# Residue replacements in a minibinder against a Gimesia panareensis HEAT repeat protein

A lone histidine sat among the largely hydrophobic side chains of the binding site on this target, a HEAT repeat protein from Gimesia panareensis. The binder was a helical minibinder of 63 residues. All structures and outcomes here were computed predictions, and none was tested experimentally.

Target sequence, possibly one domain of the protein: MVGVRKTERERMESDEKQVRQAIEYLLGIDKTEHWPATDPPIPMSPEDYGVVSAMSLGKMNVPTAESMAALIYGAIHFDDPYVKIACSEAISDINLKLAKSIFYLQTMDTDSDVRERAFELLWNSDTADLGLARSVRDRLLHDPDEFVRSTASRYIDP

Starting binder: MTEYEKSIAEIPYDFMKDLVKEAELDQSVFDLVEYQKNDPDATVEDAFGLLDYVADEVIEKIK

In silico complex, binder last:
């Protein structure tokens, strides 16, 4: 019993530190490259670290107000489109209903890669009623970006 | 505002109420969320703006 408590306490403390590091990175509190300290042949870029940070928060089974706030902030404000989407995907692992709202918001993002991917996520998440996803598709068929229009045209009513 | 957009706006309001309680934010923030939820002129964009604001309030508490 004592050994199990020590091991579980040590795991909880490591998980807590990882969660805090991910939160601080997504919030832009520390944007330096010293965070992605890895030893692979392929270095981890700031964008890759942002994606890993979002995934780490989405994999934790105990969502906190702070972790959700960081994911929401990243989904709205992060400067890299792949990190923005990683944040909303992480939200979908915790709260699918909220994630659908965030996907909808992201279909109006200034970045066309965000609009395109968020639409696909919205379409694939709206299993009970495609009405919202159809409304967004109809708008994106007239998107200023050629690739967003092309992607929207591929989603046909079942 | 379409019926779909109304439903999308309601989800952030429900989440914001839970977030305010969990983070123990000031009652005035909760009252703002309730006030805006009941404002017939509030748009979907207003709901997301408030969500962003509430998230910022949580972040400020951890600093």
């Amino acid at each position: 019993m004592v050994g199990v408590r020590k091991t579980e306490r040590e795991r909880m403390e490591s998980d807590e530190k990882q969660v805090r590091q991910a939160i601080e990175y997504l919030l832009g509190i520390d944007k330096t490259e010293h965070w992605p300290a890895t030893d692979p042949p392929i270095p981890m870029s700031p964008e890759d670290y942002g994606v890993v940070s979002a995934m780490s928060l989405g994999k934790m089974n105990v969502p906190t107000a702070e972790s959700m706030a960081a994911l929401i902030y990243g989904a709205i404000h992060f400067d890299d489109p792949y990190v923005k989407i990683a944040c909303s995907e992480a939200i979908s692992d915790i709260n699918l209903k909220l994630a659908k709202s965030i996907f909808y918001l992201q279909t109006m993002d200034t970045d066309s890669d965000v609009r395109e991917r968020a639409f696909e996520l919205l379409w694939n998440s709206d299993t009970a009623d495609l009405g919202l996803a159809r409304s967004v598709r109809d708008r994106l068929l007239h998107d200023p970006d050629e690739f967003v229009r092309s992607t929207a045209s591929r989603y046909i009513d079942p | 505002m379409t019926e779909y957009e109304k439903s999308i706006a309601e989800i952030p309001y429900d989440f914001m109420k839970d977030l305010v309680k969990e983070a123990e934010l000031d009652q005035s923030v909760f009252d703002l969320v309730e006030y805006q939820k009941n404002d017939p002129d509030a748009t979907v964009e207003d709901a997301f703006g408030l969500l962003d604001y509430v998230a910022d309030e949580v972040i400020e508490k951890i600093k």

At the start, the binder's helix 1 ran from the target's Leu132 past Ser101 and Leu98 to Ala65. Helix 3 ran from the target's Leu105 past His77 and Ile72 to Leu27 and Glu66. Every replacement below was made in the binder, and they came in pairs, which limited what could be pinned on either one.

## Design 1: Glu4 and Thr11

With glutamate in place of Tyr4 and threonine in place of Ile11, predicted affinity increased over the starting design. On helix 1, Glu4 kept the tyrosine's contacts with the target's Gly131 and Leu132, suggesting that a ring was unnecessary there. Thr11 still touched the target's Lys97 and also reached Leu98. Both replacements were carried forward in the running best.

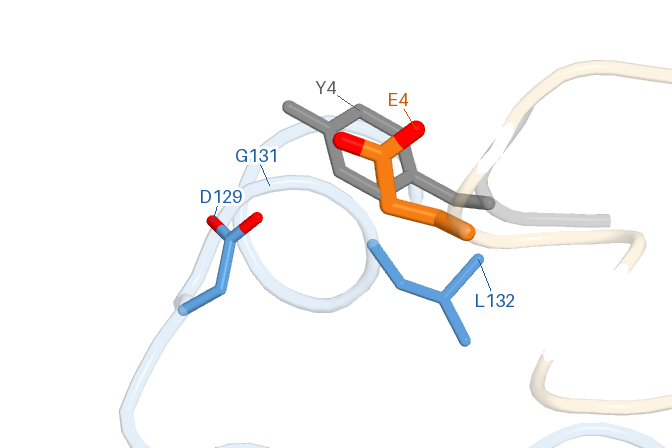
Glutamate (orange) in place of Tyr4 (gray), with the target's Asp129, Gly131 and Leu132 in blue. These views use one predicted model apiece and draw its polar contacts as dashes; the text follows the consensus of the predictions, so the two can differ.

## Design 2: Arg19 and Leu48

The predicted binding call for arginine in place of Leu19 and leucine in place of Phe48 was a large loss. Leu19 had rested on the target's Ala65, and Phe48, on helix 3, against Ser101, Tyr104 and Leu105. The variant could not be placed reliably. Adding charge at one nonpolar contact while shrinking another may have been responsible.

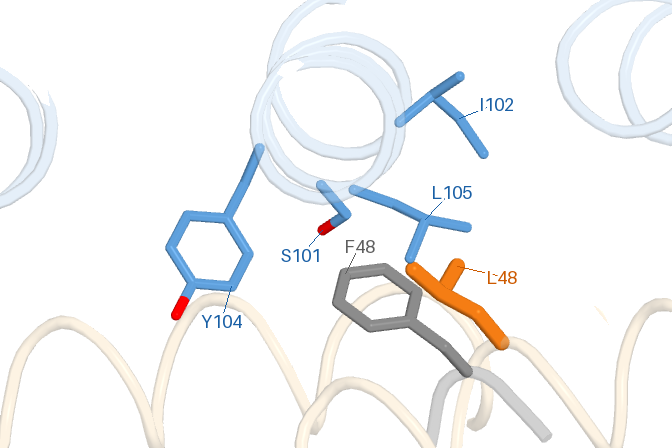
Leucine in place of Phe48, beside the target's Ser101, Ile102, Tyr104 and Leu105.

## Design 3: Lys4 and Trp48

For lysine in place of Glu4 and tryptophan in place of Phe48, the computed verdict was strongly detrimental. Lys4 kept the same neighbours, while Trp48 stayed on the target's Tyr104 and Leu105 but traded Ser101 for Met108. The binder's Thr11 and Glu22 lost the target's Leu98 and Thr64, respectively, so the larger ring may have shifted helix 1. The charge reversal could also have mattered.

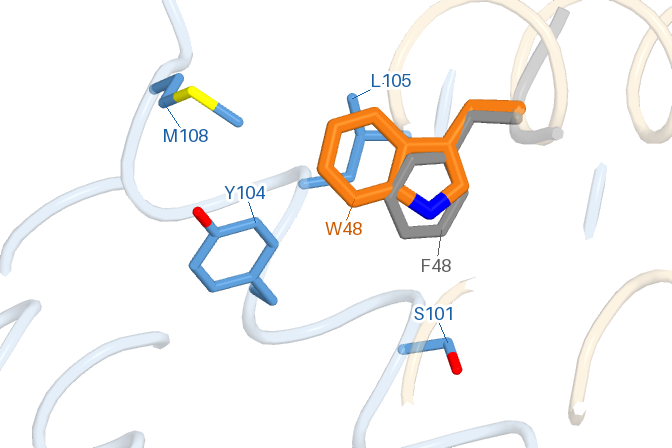
Tryptophan in place of Phe48, with the target's Ser101, Tyr104, Leu105 and Met108.

## Design 4: Ile23 and Asn52

Isoleucine in place of Ala23 and asparagine in place of Asp52 drew a flag for a large predicted affinity loss. Ala23 had only grazed the target's Ala65, whereas isoleucine pressed against Ala65 and Glu66, and the binder's Glu22, Ala55 and Val58 lost contacts nearby, suggesting crowding. Asn52 retained the hydrogen bond to the target's His77, though without aspartate's negative charge.

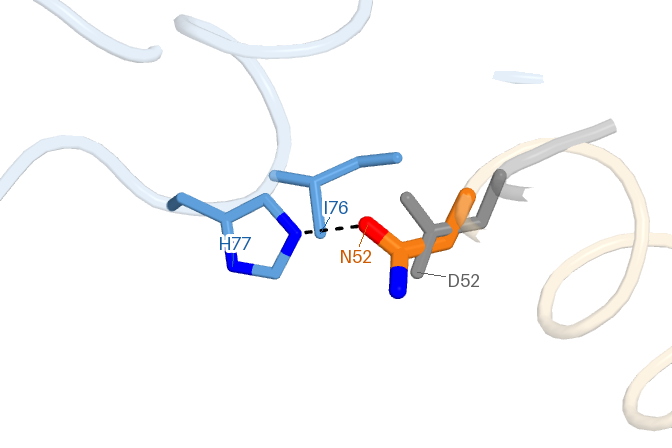
Asparagine in place of Asp52, facing the target's Ile76 and His77.

## Design 5: Asp4 and Tyr12

The variant with aspartate in place of Glu4 and tyrosine in place of Pro12 performed worse than the running best in the prediction. Asp4 hydrogen-bonded to the target's backbone at Leu132. Tyr12 reached the target's Leu98 and Leu105 and bonded to the Ser101 backbone. Losses may have offset this: the binder's Ile8 gave up its backbone hydrogen bond, and Phe48 moved from the target's Ser101 and Tyr104 to Ile76.

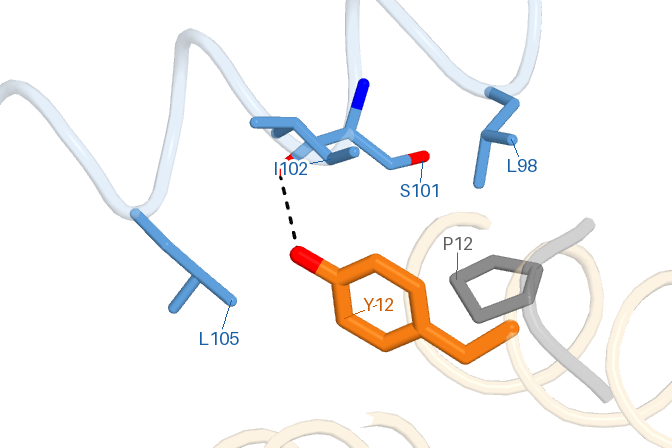
Tyrosine in place of Pro12, among the target's Leu98, Ser101, Ile102 and Leu105.

## Design 6: Met22 and Lys59

Carrying methionine in place of Glu22 and lysine in place of Ile59, the design was predicted to bind more strongly than the running best. Met22 stayed against the target's Thr64 and Ala65, without glutamate's hydrogen bond. Lys59, late in helix 3, kept the packing against the target's Leu27 and Tyr73, added Ile29, and hydrogen-bonded to Tyr73 and the Leu27 backbone. Lysine plausibly suited this spot because it offered both a hydrocarbon stem and a donor tip. Both replacements were kept.

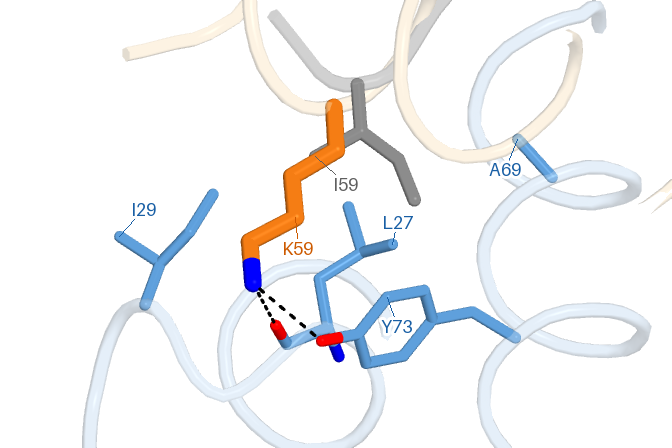
Lysine in place of Ile59, with the target's Leu27, Ile29, Ala69 and Tyr73.

## Design 7: Trp48 and Tyr55

With tryptophan in place of Phe48 and tyrosine in place of Ala55, predicted affinity fell far below the running best. No dependable binding arrangement emerged. Ala55 had sat against the target's Ala69 and Ile72, where tyrosine may not have fitted, but Trp48 had already featured in another large loss.

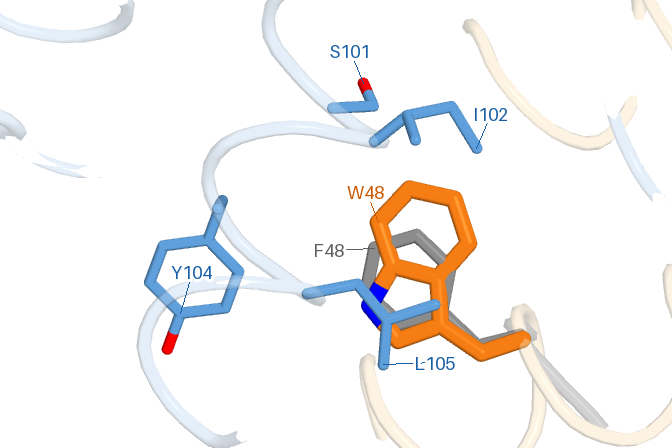
Tryptophan in place of Phe48, overlaid on the earlier pose beside the target's Ser101, Ile102, Tyr104 and Leu105.

## Design 8: Pro4 and Gly59

The modelled binding call for proline in place of Glu4 and glycine in place of Lys59 was a heavy loss. The binder's position became uncertain, leaving no new contacts to read. Glycine removed the side chain that had engaged the target's Leu27, Ile29 and Tyr73, and either newcomer could have destabilized its helix.

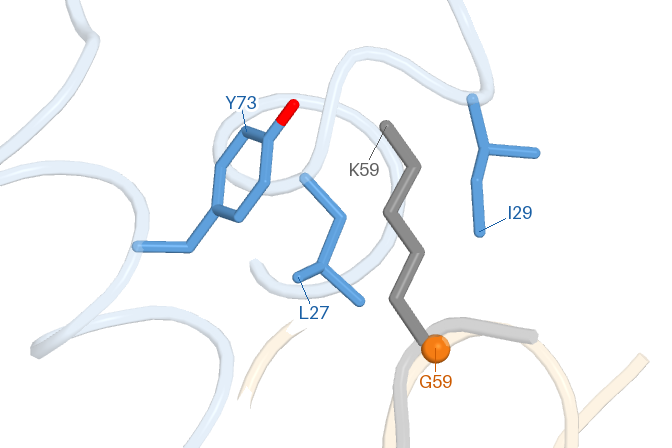
Glycine in place of Lys59, overlaid on the earlier pose near the target's Leu27, Ile29 and Tyr73.

## Design 9: Trp19 and Phe59

Tryptophan in place of Leu19 with phenylalanine in place of Lys59 was computed to be detrimental. Trp19 spread from the target's Ala65 to Met68, Ala69 and Ile72 and bonded to the Ala65 backbone. Phe59 kept the target's Leu27 and Ile29 but lost Tyr73 and lysine's hydrogen bonds. The binder's Asp52, Ala55 and Ile62 also shed contacts, so helix 1 perhaps gained at the expense of helix 3.

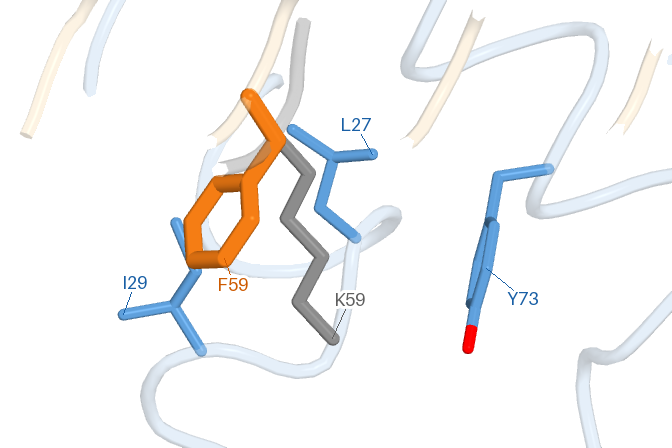
Phenylalanine in place of Lys59, beside the target's Leu27, Ile29 and Tyr73.

## Design 10: Met8 and Lys12

The flag on methionine in place of Ile8 and lysine in place of Pro12 was a large expected affinity loss. Both original residues had touched the target's Ser101, with Ile8 also meeting its Tyr104 and Leu132. No trustworthy complex formed in the prediction. A charge near the target's Leu98 and Leu105 was one plausible cause.

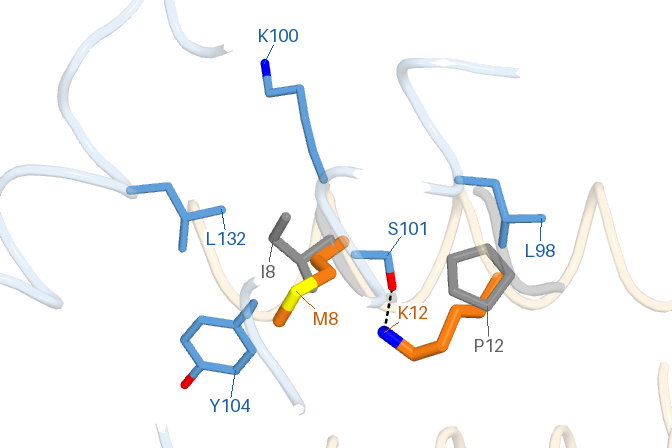
Methionine in place of Ile8 and lysine in place of Pro12, near the target's Leu98, Ser101, Tyr104 and Leu132.

## Design 11: Asn58 and Val63

With asparagine in place of Val58 and valine in place of Lys63, the modelled variant performed far worse than the running best. Val58 had lain against the target's Glu66 and Ala69, and the binder's terminal Lys63 against the target's Ile29. The new placement was unreliable, but asparagine, being polar and a poor helix former, may have undermined the end of helix 3.

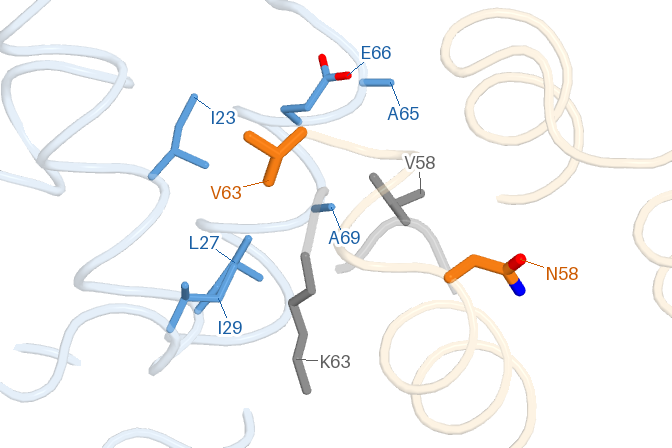
Asparagine in place of Val58 and valine in place of Lys63, overlaid on the earlier pose near the target's Ile29, Glu66 and Ala69.

## Design 12: Tyr5 and Ser44

Carrying tyrosine in place of Glu5 and serine in place of Val44, the design was predicted to be a much weaker binder than the running best. Glu5 had brushed the target's Tyr104 and Val44 had packed against it. Tyr5 merely skimmed the target's Ser135, Ser44 made no lasting contact, and the binder's Glu4 lost the target's Leu132. Reduced cover over Tyr104 may have contributed.

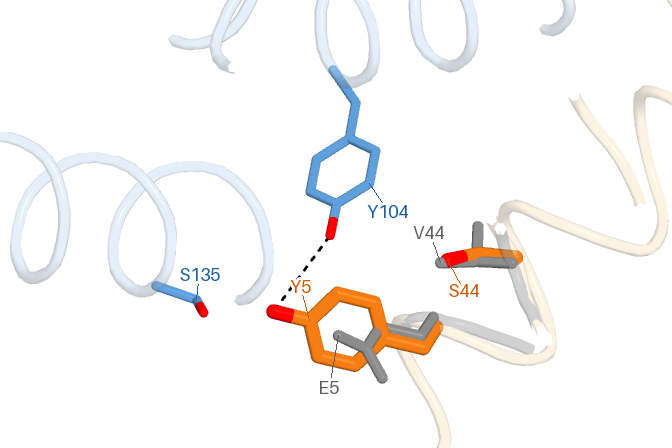
Tyrosine in place of Glu5 and serine in place of Val44, with the target's Tyr104 and Ser135.

## Design 13: Phe12 and Asn56

With phenylalanine in place of Pro12 and asparagine in place of Asp56, predicted affinity rose above the running best. Proline had touched only the target's Ser101, while Phe12 also reached the hydrophobic Leu98, Ile102 and Leu105. Asn56 settled against the target's Tyr73, which aspartate had scarcely reached, and the binder's Phe48 gained the target's Ile76 and Ile102. Added packing or removal of a helical proline may have outweighed the loss of Ile8's backbone hydrogen bond. Both replacements went forward.

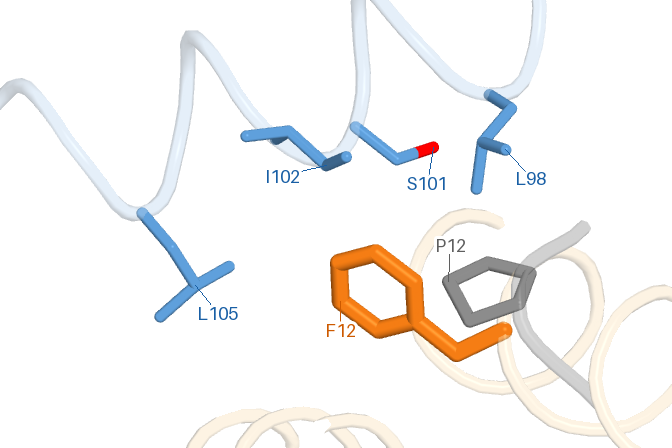
Phenylalanine in place of Pro12, among the target's Leu98, Ser101, Ile102 and Leu105.

## Design 14: Val8 and Leu12

The predicted binding call for valine in place of Ile8 and leucine in place of Phe12 was essentially no change. Val8 kept isoleucine's partners, but Leu12 touched only the target's Ser101, and the binder's Glu5 and Ala55 lost packing. The contacts did not explain why this cost so little. The running best stayed unchanged.

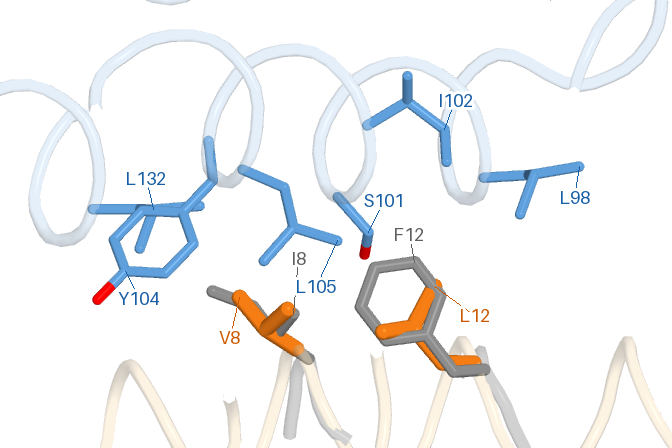
Valine in place of Ile8 and leucine in place of Phe12, near the target's Leu98, Ser101, Tyr104 and Leu132.

## Design 15: Lys8 and His12

For lysine in place of Ile8 and histidine in place of Phe12, the computed verdict was severely detrimental. Lys8 kept only the target's Leu132, and His12 only its Ser101. The binder's Glu4 also came near the target's like-charged Asp129. Since Leu12 had lost the same contacts harmlessly, the added polarity or the reduced packing at position 8 seemed the likelier cause.

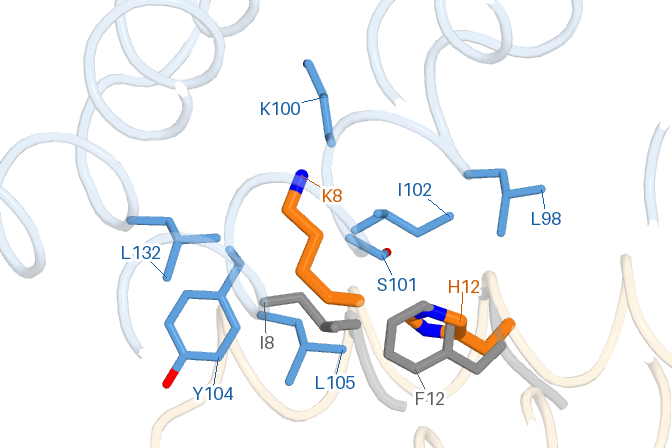
Lysine in place of Ile8 and histidine in place of Phe12, near the target's Ser101, Tyr104, Leu105 and Leu132.

## Design 16: Trp5 and Gln52

Tryptophan in place of Glu5 and glutamine in place of Asp52 were flagged for a large predicted drop in affinity. Trp5 touched the target's Tyr104 without glutamate's hydrogen bond, while Gln52 preserved the contacts with the target's Ile76 and His77. As in design 4, a neutral amide at position 52 accompanied a large loss, hinting that the charge mattered, although neither design isolated it.

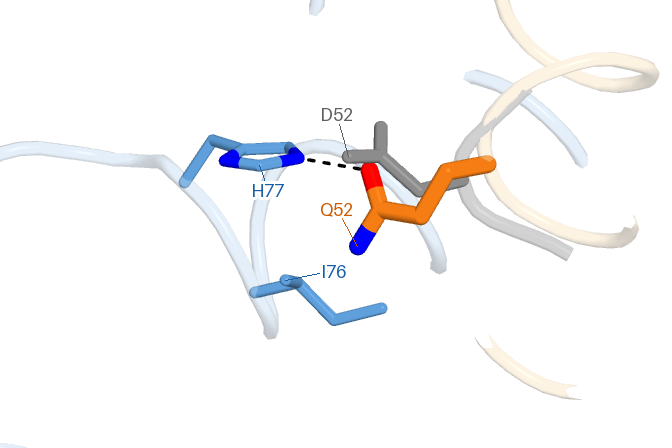
Glutamine in place of Asp52, facing the target's Ile76 and His77.

## Design 17: Trp22 and Tyr62

The variant with tryptophan in place of Met22 and tyrosine in place of Ile62 was predicted to perform on par with the running best. Trp22 added the target's Pro63 and Met68. Tyr62 added the target's Ile23 and hydrogen-bonded to its Glu24, while the binder's Lys59 lost the target's Ile29. These helix ends apparently had room for bulk without rewarding it, and neither replacement was kept.

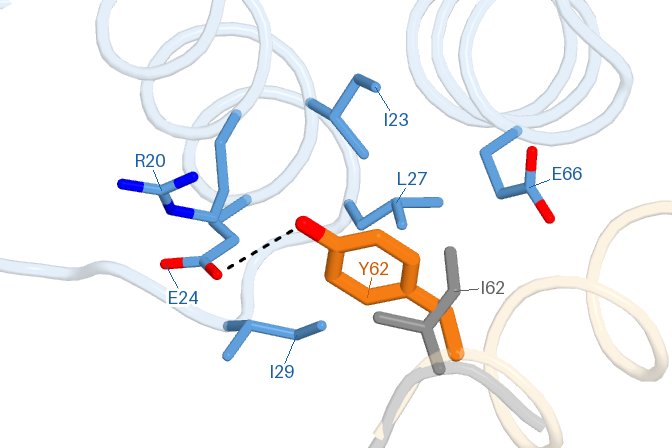
Tyrosine in place of Ile62, with the target's Ile23, Glu24, Ile29 and Glu66.

## Design 18: Leu12 and Val55

Carrying leucine in place of Phe12 and valine in place of Ala55, the design was expected to bind about as well as the running best. Leu12 again touched only the target's Ser101. Val55 kept the target's Ala69 and Ile72 and added Tyr73. The binder's Glu5 left the target's Tyr104 as Phe48 moved onto it, so gains and losses may have balanced. The pair was not carried forward.

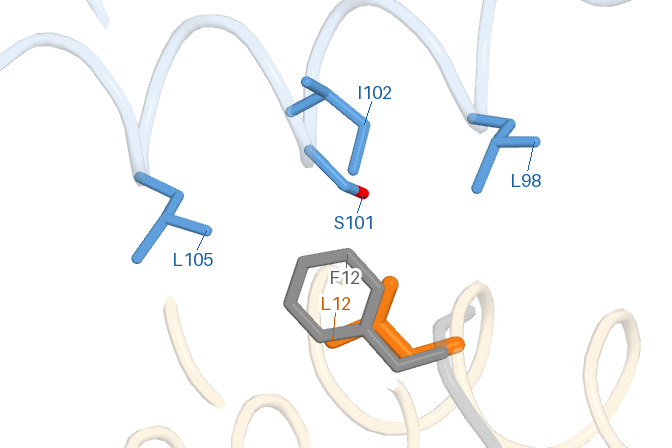
Leucine in place of Phe12, beside the target's Leu98, Ser101, Ile102 and Leu105.

## The overall best design

Design 13 was the overall best, with a confidently modelled interface and far better predicted binding than the start. It carried Glu4, Thr11, Phe12, Met22, Asn56 and Lys59.

Final binder: MTEEEKSIAETFYDFMKDLVKMAELDQSVFDLVEYQKNDPDATVEDAFGLLDYVANEVKEKIK

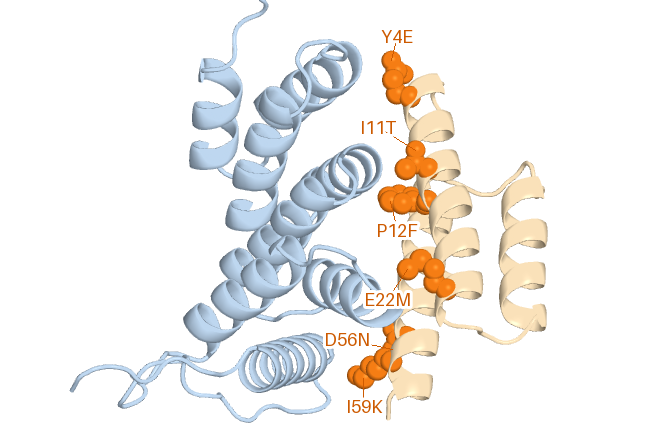
The final complex, with the target pale blue, the binder pale orange and the side chains that differed from the start as orange spheres.

## What this target wanted from a binder

On helix 1, the predictions favored a nonpolar face: isoleucine or valine at position 8 against the target's Ser101, Tyr104 and Leu132, and phenylalanine or leucine at 12. The binder's Leu19 and Met22 covered the target's Ala65, while glutamates at 4 and 5 met its Leu132 and Tyr104. The binder's Phe15 and Leu51 both contacted the target's Ile72 but were never varied.

On helix 3, they favored phenylalanine at 48, aspartate at 52 facing the target's His77, a small nonpolar residue at 55 and valine at 58. Asparagine at 56 and lysine at 59 engaged the target's Tyr73, with the lysine also bonding to the Leu27 backbone.

With the caution that every replacement had a partner, the predictions argued against charged or polar side chains at 8 and 12, arginine or tryptophan at 19, resizing 48, neutralizing 52, large rings at 5 or 55, and giving up the hydrogen bonds at 59. Extra bulk at 22 and 62 added contacts without improving predicted binding.